Nanobody side chains at the surface of ribosomal protein bS20

The target is small ribosomal subunit protein bS20 from an Alphaproteobacteria bacterium.

Target sequence: MADHKSALKRIRQTKVRTARNKDRISRIRTFIKKFISSLGSKDANATFKAAQSEIQRGVTKGVLHKNTAGRKISRLNKMLKASEVK

Starting nanobody, numbered sequentially along the chain: QVQLVESGGGLVQAGGSLRLSCVVSGSDFSFDLMGWYRQAPGKQRELVAAILDDDDLVYVDSVKGRFTISKDNAKKTVYLQMNSLKPEDTADYFCNLFRLGRTVTSVWGQGTQVTVSS

Predicted starting complex, target first:
Amino acid sequence: MADHKSALKRIRQTKVRTARNKDRISRIRTFIKKFISSLGSKDANATFKAAQSEIQRGVTKGVLHKNTAGRKISRLNKMLKASEVK
Amino acid sequence: QVQLVESGGGLVQAGGSLRLSCVVSGSDFSFDLMGWYRQAPGKQRELVAAILDDDDLVYVDSVKGRFTISKDNAKKTVYLQMNSLKPEDTADYFCNLFRLGRTVTSVWGQGTQVTVSS
Repeated sequence: MADHKSALKRIRQTKVRTARNKDRISRIRTFIKKFISSLGSKDANATFKAAQSEIQRGVTKGVLHKNTAGRKISRLNKMLKASEVK
Repeated sequence: QVQLVESGGGLVQAGGSLRLSCVVSGSDFSFDLMGWYRQAPGKQRELVAAILDDDDLVYVDSVKGRFTISKDNAKKTVYLQMNSLKPEDTADYFCNLFRLGRTVTSVWGQGTQVTVSS
């Protein structure tokens, strides 16, 4: 009974952790999509900063490795700069 | 020397449909972002829809549920299926492809006009 109760607790805790990570990843994707939607408009800089912030929070929360976050931010910045030219 | 050729624009009545095509030549079909933009007279160019490098799709709110972006890798073509067209969709539509290497390659087509009459 004690081992059964402990196993159920572990299953519940794993489900909560997995859902939280999935929600964080989904939120990051949403902010990236908002930035992509704003390319070429005056909102692009603000949405870039918002996406950058959410990606950085992904590192803080352990959902993204620092190097992966850096590559994502670099790619978004390149898109921003290219969309501003001419 | 990547080149993009848009086609499929025209005059259509409100509620109608058009399918835009953007054919890529002079390169492999490996881009980080493939998108359709539009520019109405006197307005800034705006994104309409895009395919990201993970094949995720982005739409601006004003076209969600009405427009569908897709691609055909074998034909090196990006499509925009436009349904339930409205007069406010009237614009010049441009295909744009981004490759984000050491240098950014950003290629634009010459555009195809879509006019939606009421």

Every structure and outcome here comes from computation, and no affinity is measured.

The first step makes L52F and D56S in the binder's CDR2. The starting design, our initial reference, has no reliable pose, so neither old residue has known partners. Predicted affinity falls. The variant is also unplaced, leaving no contacts to explain why.

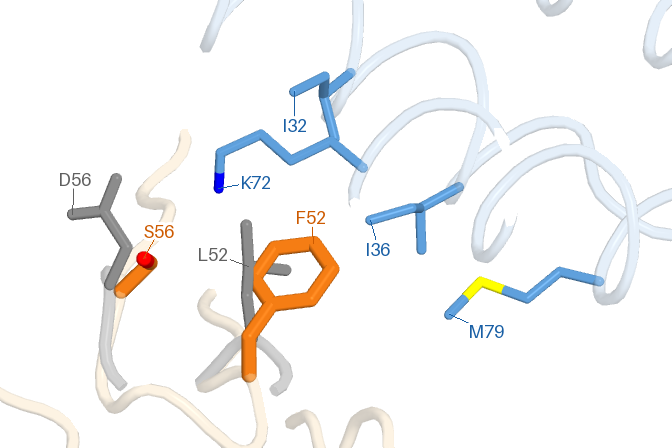
L52F and D56S near target I32, I36, K72 and M79, with the old binder overlaid on the new pose (old side chains gray, new orange, target blue). Each close-up shows one of several predicted models, with close polar atoms joined by dashes; some don't hold up in repeat predictions, and the text doesn't count them.

Next come L57W and V58W, again at CDR2 positions without established contacts. The pair is predicted to weaken binding. Adjacent tryptophans may be hard to accommodate, but the pose remains too uncertain to tell.

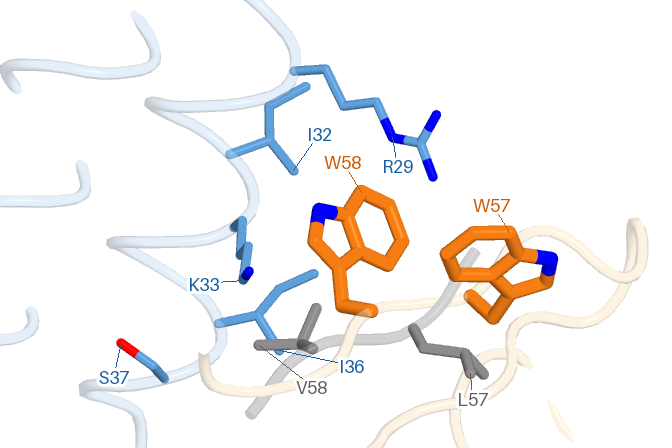
L57W and V58W near target R29, K33, I36 and S37.

L57T in CDR2 and G101K in CDR3 also replace residues with no known partners. These swaps are expected to enhance affinity, and the variant becomes the reference. A pose emerges in which binder T57 forms a backbone hydrogen bond with target K33, while binder K101 grazes target K78. Either swap could be responsible.

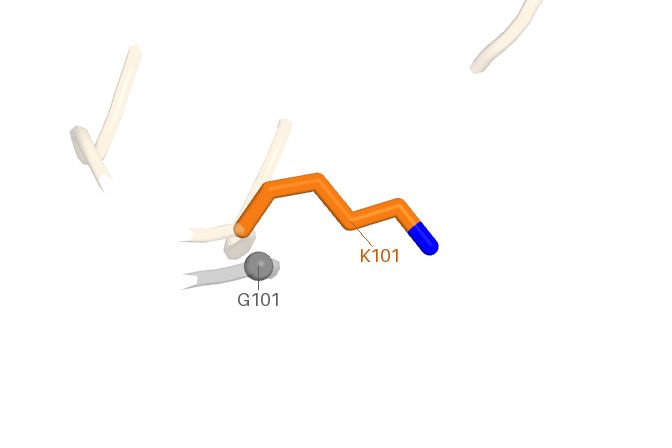
G101K, with no target residue close enough to draw.

The following step combines D32G in CDR1 with L52Y. Binder D32 forms a salt bridge with target R75, and binder L52 rests against target I36. Predicted affinity drops sharply. The pose becomes unreliable, perhaps because glycine cannot pair with arginine and tyrosine is too large for the leucine's place.

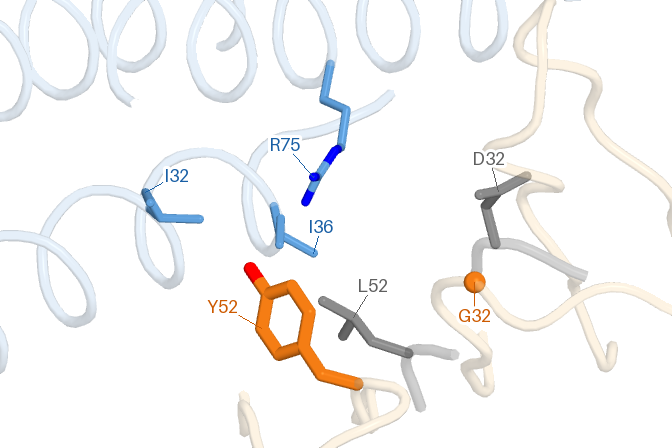
D32G and L52Y near target I32, I36 and R75.

Now consider D56N, T57V and S106G. Binder D56 pairs with the charge of target K33, binder T57 makes its backbone hydrogen bond to that lysine, and S106 in CDR3 has no lasting partner. The combination is predicted to be damaging. No dependable pose remains; neutralizing the aspartate may contribute.

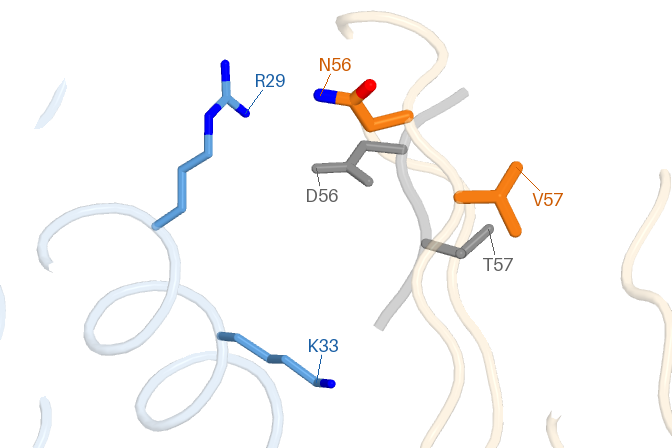
D56N and T57V near target R29 and K33.

D54N changes a CDR2 residue without a consistent contact, and F98Y changes a CDR3 ring lying against target A82. Together they are predicted to strengthen binding greatly, and both enter the reference. Binder N54 stays unengaged, but Y98 contacts target M79 and A82 and hydrogen-bonds to the backbone of target S83. Binder D32 adds a backbone hydrogen bond with target R75, binder V58 reaches target S37, and binder D56 loses its salt bridge to target K33. The added hydroxyl is a plausible cause, though the swaps are not separated.

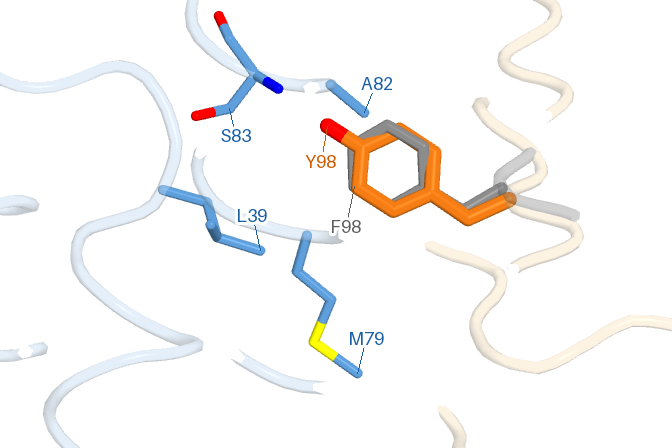
F98Y among target L39, M79, A82 and S83.

The next swaps are D32G, L33E and L100F. Binder D32 holds target R75, L33 in CDR1 touches target I36 and M79, and L100 in CDR3 lies along target K78 and M79. The set is expected to reduce affinity. Binder G32 only brushes target R75, while binder E33 takes up a salt bridge to it, and binder E33 and F100 both contact target M79. Binder Y98 and K101 lose their hydrogen bonds to target S83 and K78. Relocating the acid apparently fails to make up for the disturbance.

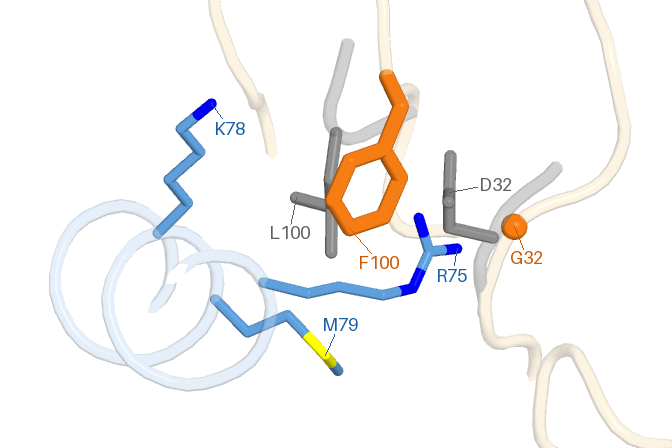
D32G and L100F beside target R75, K78 and M79.

Another step joins D53Y and V58A in CDR2 with L100F. Binder D53 also forms a salt bridge with target R75, binder V58 touches target K33, I36 and S37, and binder L100 covers target K78 and M79. Predicted affinity falls steeply. The binder can no longer be placed with confidence, and the lost charge pair is one suspect.

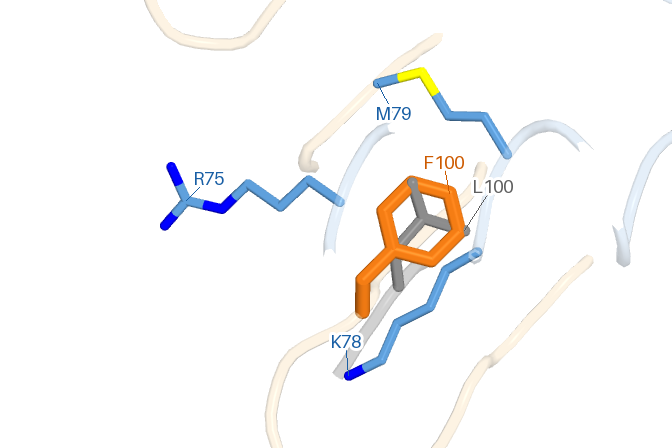
L100F beside target R75, K78 and M79.

Y98F and L100F alter the CDR3 residues that share target M79, with the tyrosine also bonded to the backbone of target S83. This is predicted to be highly damaging, and the pose becomes uncertain. Since L100F appears in a milder loss earlier, removing the hydroxyl may matter here, although the accompanying swaps differ.

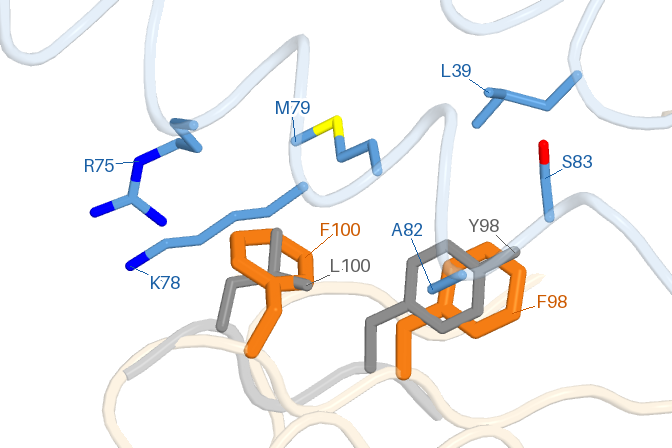
Y98F and L100F near target R75, K78, M79, A82 and S83.

L33I and L52I exchange leucines for their isomer. Both binder residues touch target I36, and L33 also meets target M79. The pair is expected to reduce affinity markedly. No trustworthy pose survives. Isoleucine branches closer to the backbone, so shape may count as well as hydrophobicity.

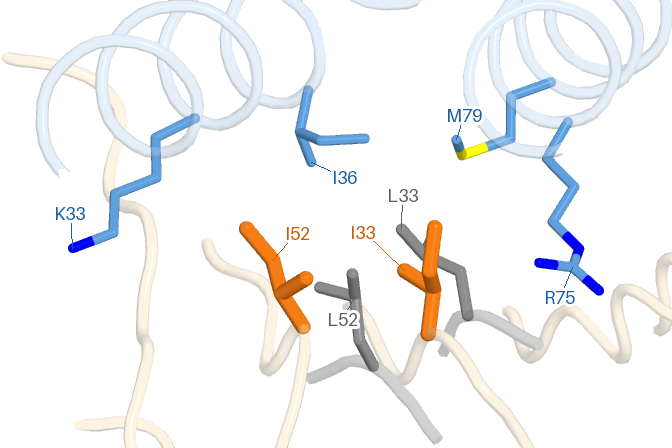
L33I and L52I near target K33, I36, R75 and M79.

Take L33D, D56Y and Y98D. Binder L33 and Y98 both lean on target M79, and in this reference binder D56 forms a salt bridge with target R29. Predicted binding weakens greatly. The pose is unresolved, plausibly because short acids are poor neighbours for a nonpolar patch and a charge pair is also removed.

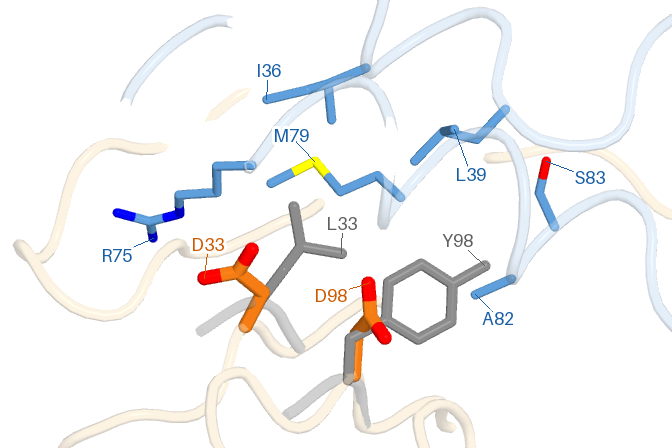
L33D and Y98D near target I36, M79, A82 and S83, with the variant overlaid on the earlier pose.

D53N, D56T and T57I all lie in CDR2, where the old residues engage target R75, R29 and K33, respectively. Predicted affinity declines substantially. Binder N53 now just skims target R75, and binder T56 and I57 hardly reach target K33. Hydrogen bonds from binder D32 and Y98 disappear too. Neutral side chains cannot form salt bridges, which probably costs the loop its hold on this basic surface.

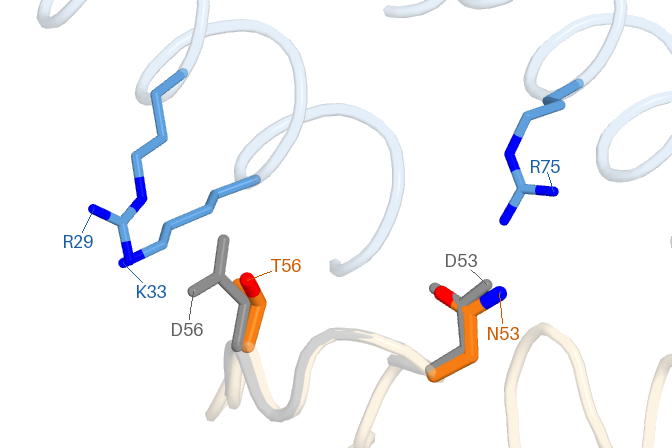
D53N and D56T near target R29, K33 and R75.

L52S and Y98D replace the binder's leucine against target I36 and its tyrosine against target M79, A82 and S83. They are predicted to be very damaging. The model finds no convincing pose, consistent with small polar groups serving these nonpolar contacts poorly.

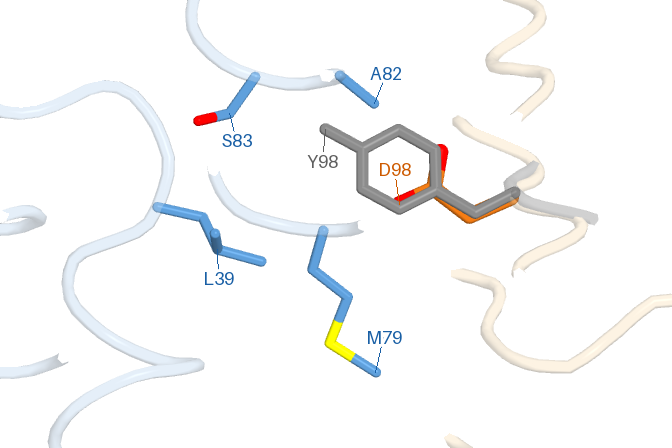
Y98D near target L39, M79, A82 and S83, with the variant overlaid on the earlier pose.

We turn to T57P, V58S and Y98A. Binder T57 bonds to target K33, binder V58 spans target K33, I36 and S37, and binder Y98 contacts target M79, A82 and S83. The set is predicted to be advantageous, and all three swaps pass into the reference. Binder P57 has no regular partner, binder S58 touches target I36, and binder A98 only grazes target A82. Meanwhile, framework Y37, R45 and E46 gain contacts with target S83, V85 and S41, respectively, although binder D56 loses target R29. Smaller side chains may let the framework settle closer. The tyrosine at 98 is thus dispensable in this setting.

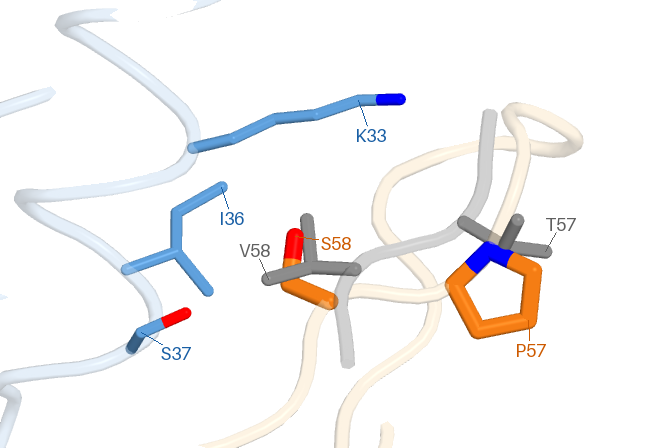
T57P and V58S near target K33, I36 and S37.

D53Q replaces a binder salt bridge to target R75, and N96Y enlarges a CDR3 residue that scarcely meets target A82. Predicted affinity falls a long way. Binder Q53 is unengaged, and although binder Y96 reaches target L39, contacts with target I36, S41 and M79 are lost elsewhere. The missing charge or the added bulk could be responsible.

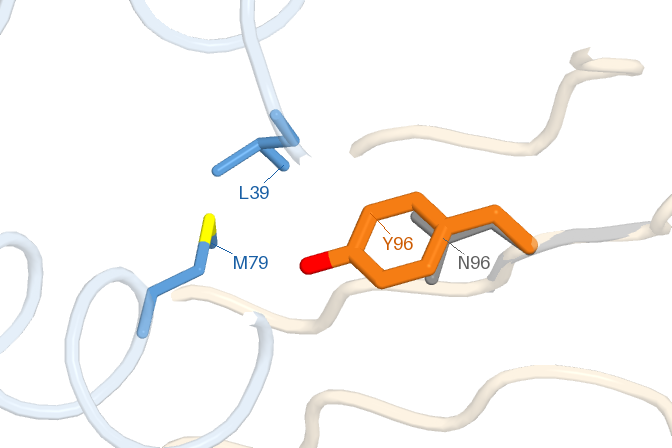
N96Y near target L39 and M79, with the old binder overlaid on the new pose.

L33Q and L52I revisit the binder leucines, which now both touch target M79, with L52 also on target I36. The swaps are predicted to weaken binding. Both replacements keep those partners, and binder L100 gains a backbone hydrogen bond with target R75, but binder E46 and S58 lose target S41 and I36. A subtly poorer fit may shift the binder.

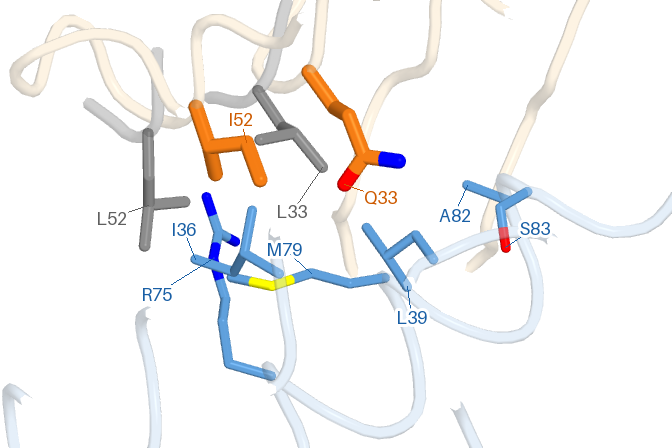
L33Q and L52I near target I36, L39, R75 and M79.

S58M, N96E and L100E change binder residues that touch target I36, graze target A82, and lie against target K78 and M79, respectively. They are expected to reduce affinity severely. The placement becomes doubtful. Even on a basic target, acids may be costly where they face nonpolar side chains.

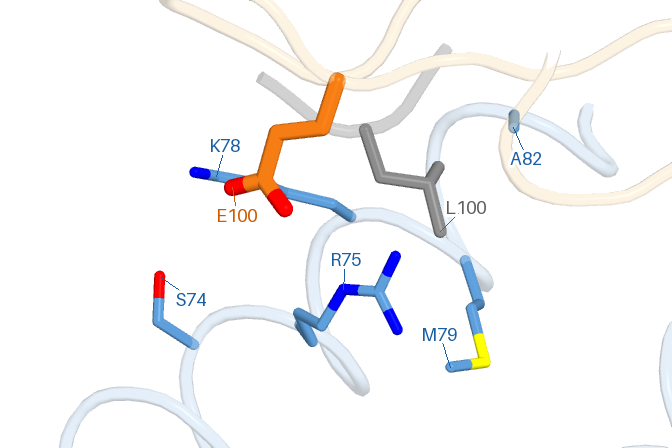
L100E near target R75, K78, M79 and A82, with the variant overlaid on the earlier pose.

Consider D32E, L52M and Y59R. Binder D32 pairs with target R75, binder L52 contacts target I36 and M79, and Y59 in CDR2 lightly touches target S37. Predicted affinity falls heavily, and no reliable pose is found. The longer acid may misplace its charge, or the arginine may be repelled by the basic target, but contacts cannot settle this.

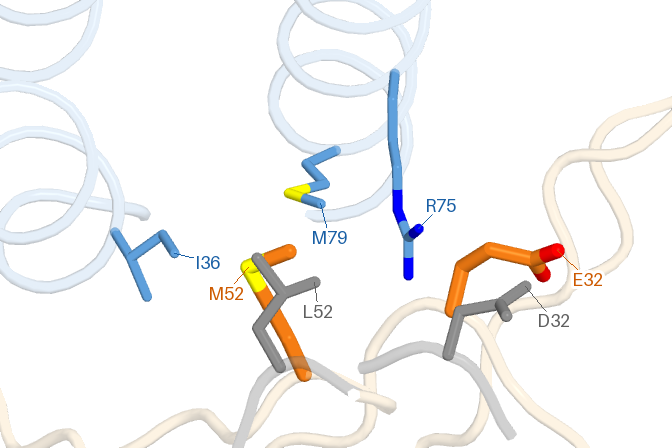
D32E and L52M near target I36, R75 and M79.

The best design overall is the reference formed by T57P, V58S and Y98A. Relative to the start it carries D54N, L57P, V58S, F98A and G101K, with a confidently modelled interface and much stronger predicted binding.

Its sequence: QVQLVESGGGLVQAGGSLRLSCVVSGSDFSFDLMGWYRQAPGKQRELVAAILDNDDPSYVDSVKGRFTISKDNAKKTVYLQMNSLKPEDTADYFCNLARLKRTVTSVWGQGTQVTVSS

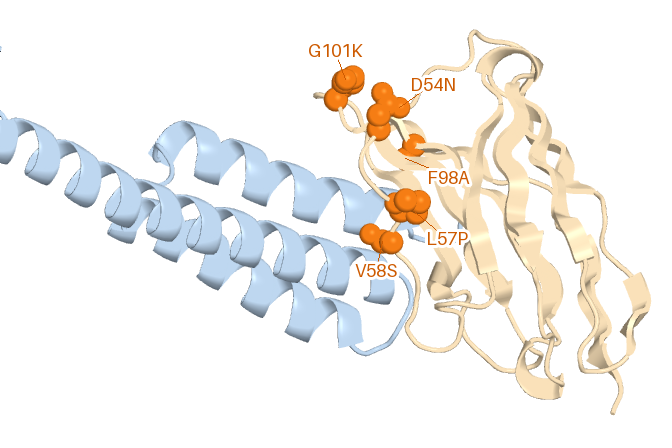
The whole final complex, with the target pale blue, the binder pale orange and side chains that differ from the start as orange spheres.

The predictions favor aspartates at binder 32 and 53, both paired with target R75, and leucines at binder 33, 52 and 100 over the patch formed by target I36, M79 and the stem of K78. Binder K101 adds a backbone hydrogen bond with target K78, while binder V104 and S106 meet target A82. The framework also carries the interface: Y37, R45, E46, L47 and W108 engage target S37, L39, S41 and S83 to V85, with hydrogen bonds to the target backbone from L47 and W108.

Small residues at binder 58 and 98 are favored in combination with P57. The predictions argue against removing the aspartates that face target R75, reshaping the leucines, or putting acids against the nonpolar patch. Because every step changes several residues, these preferences remain inferences from combinations.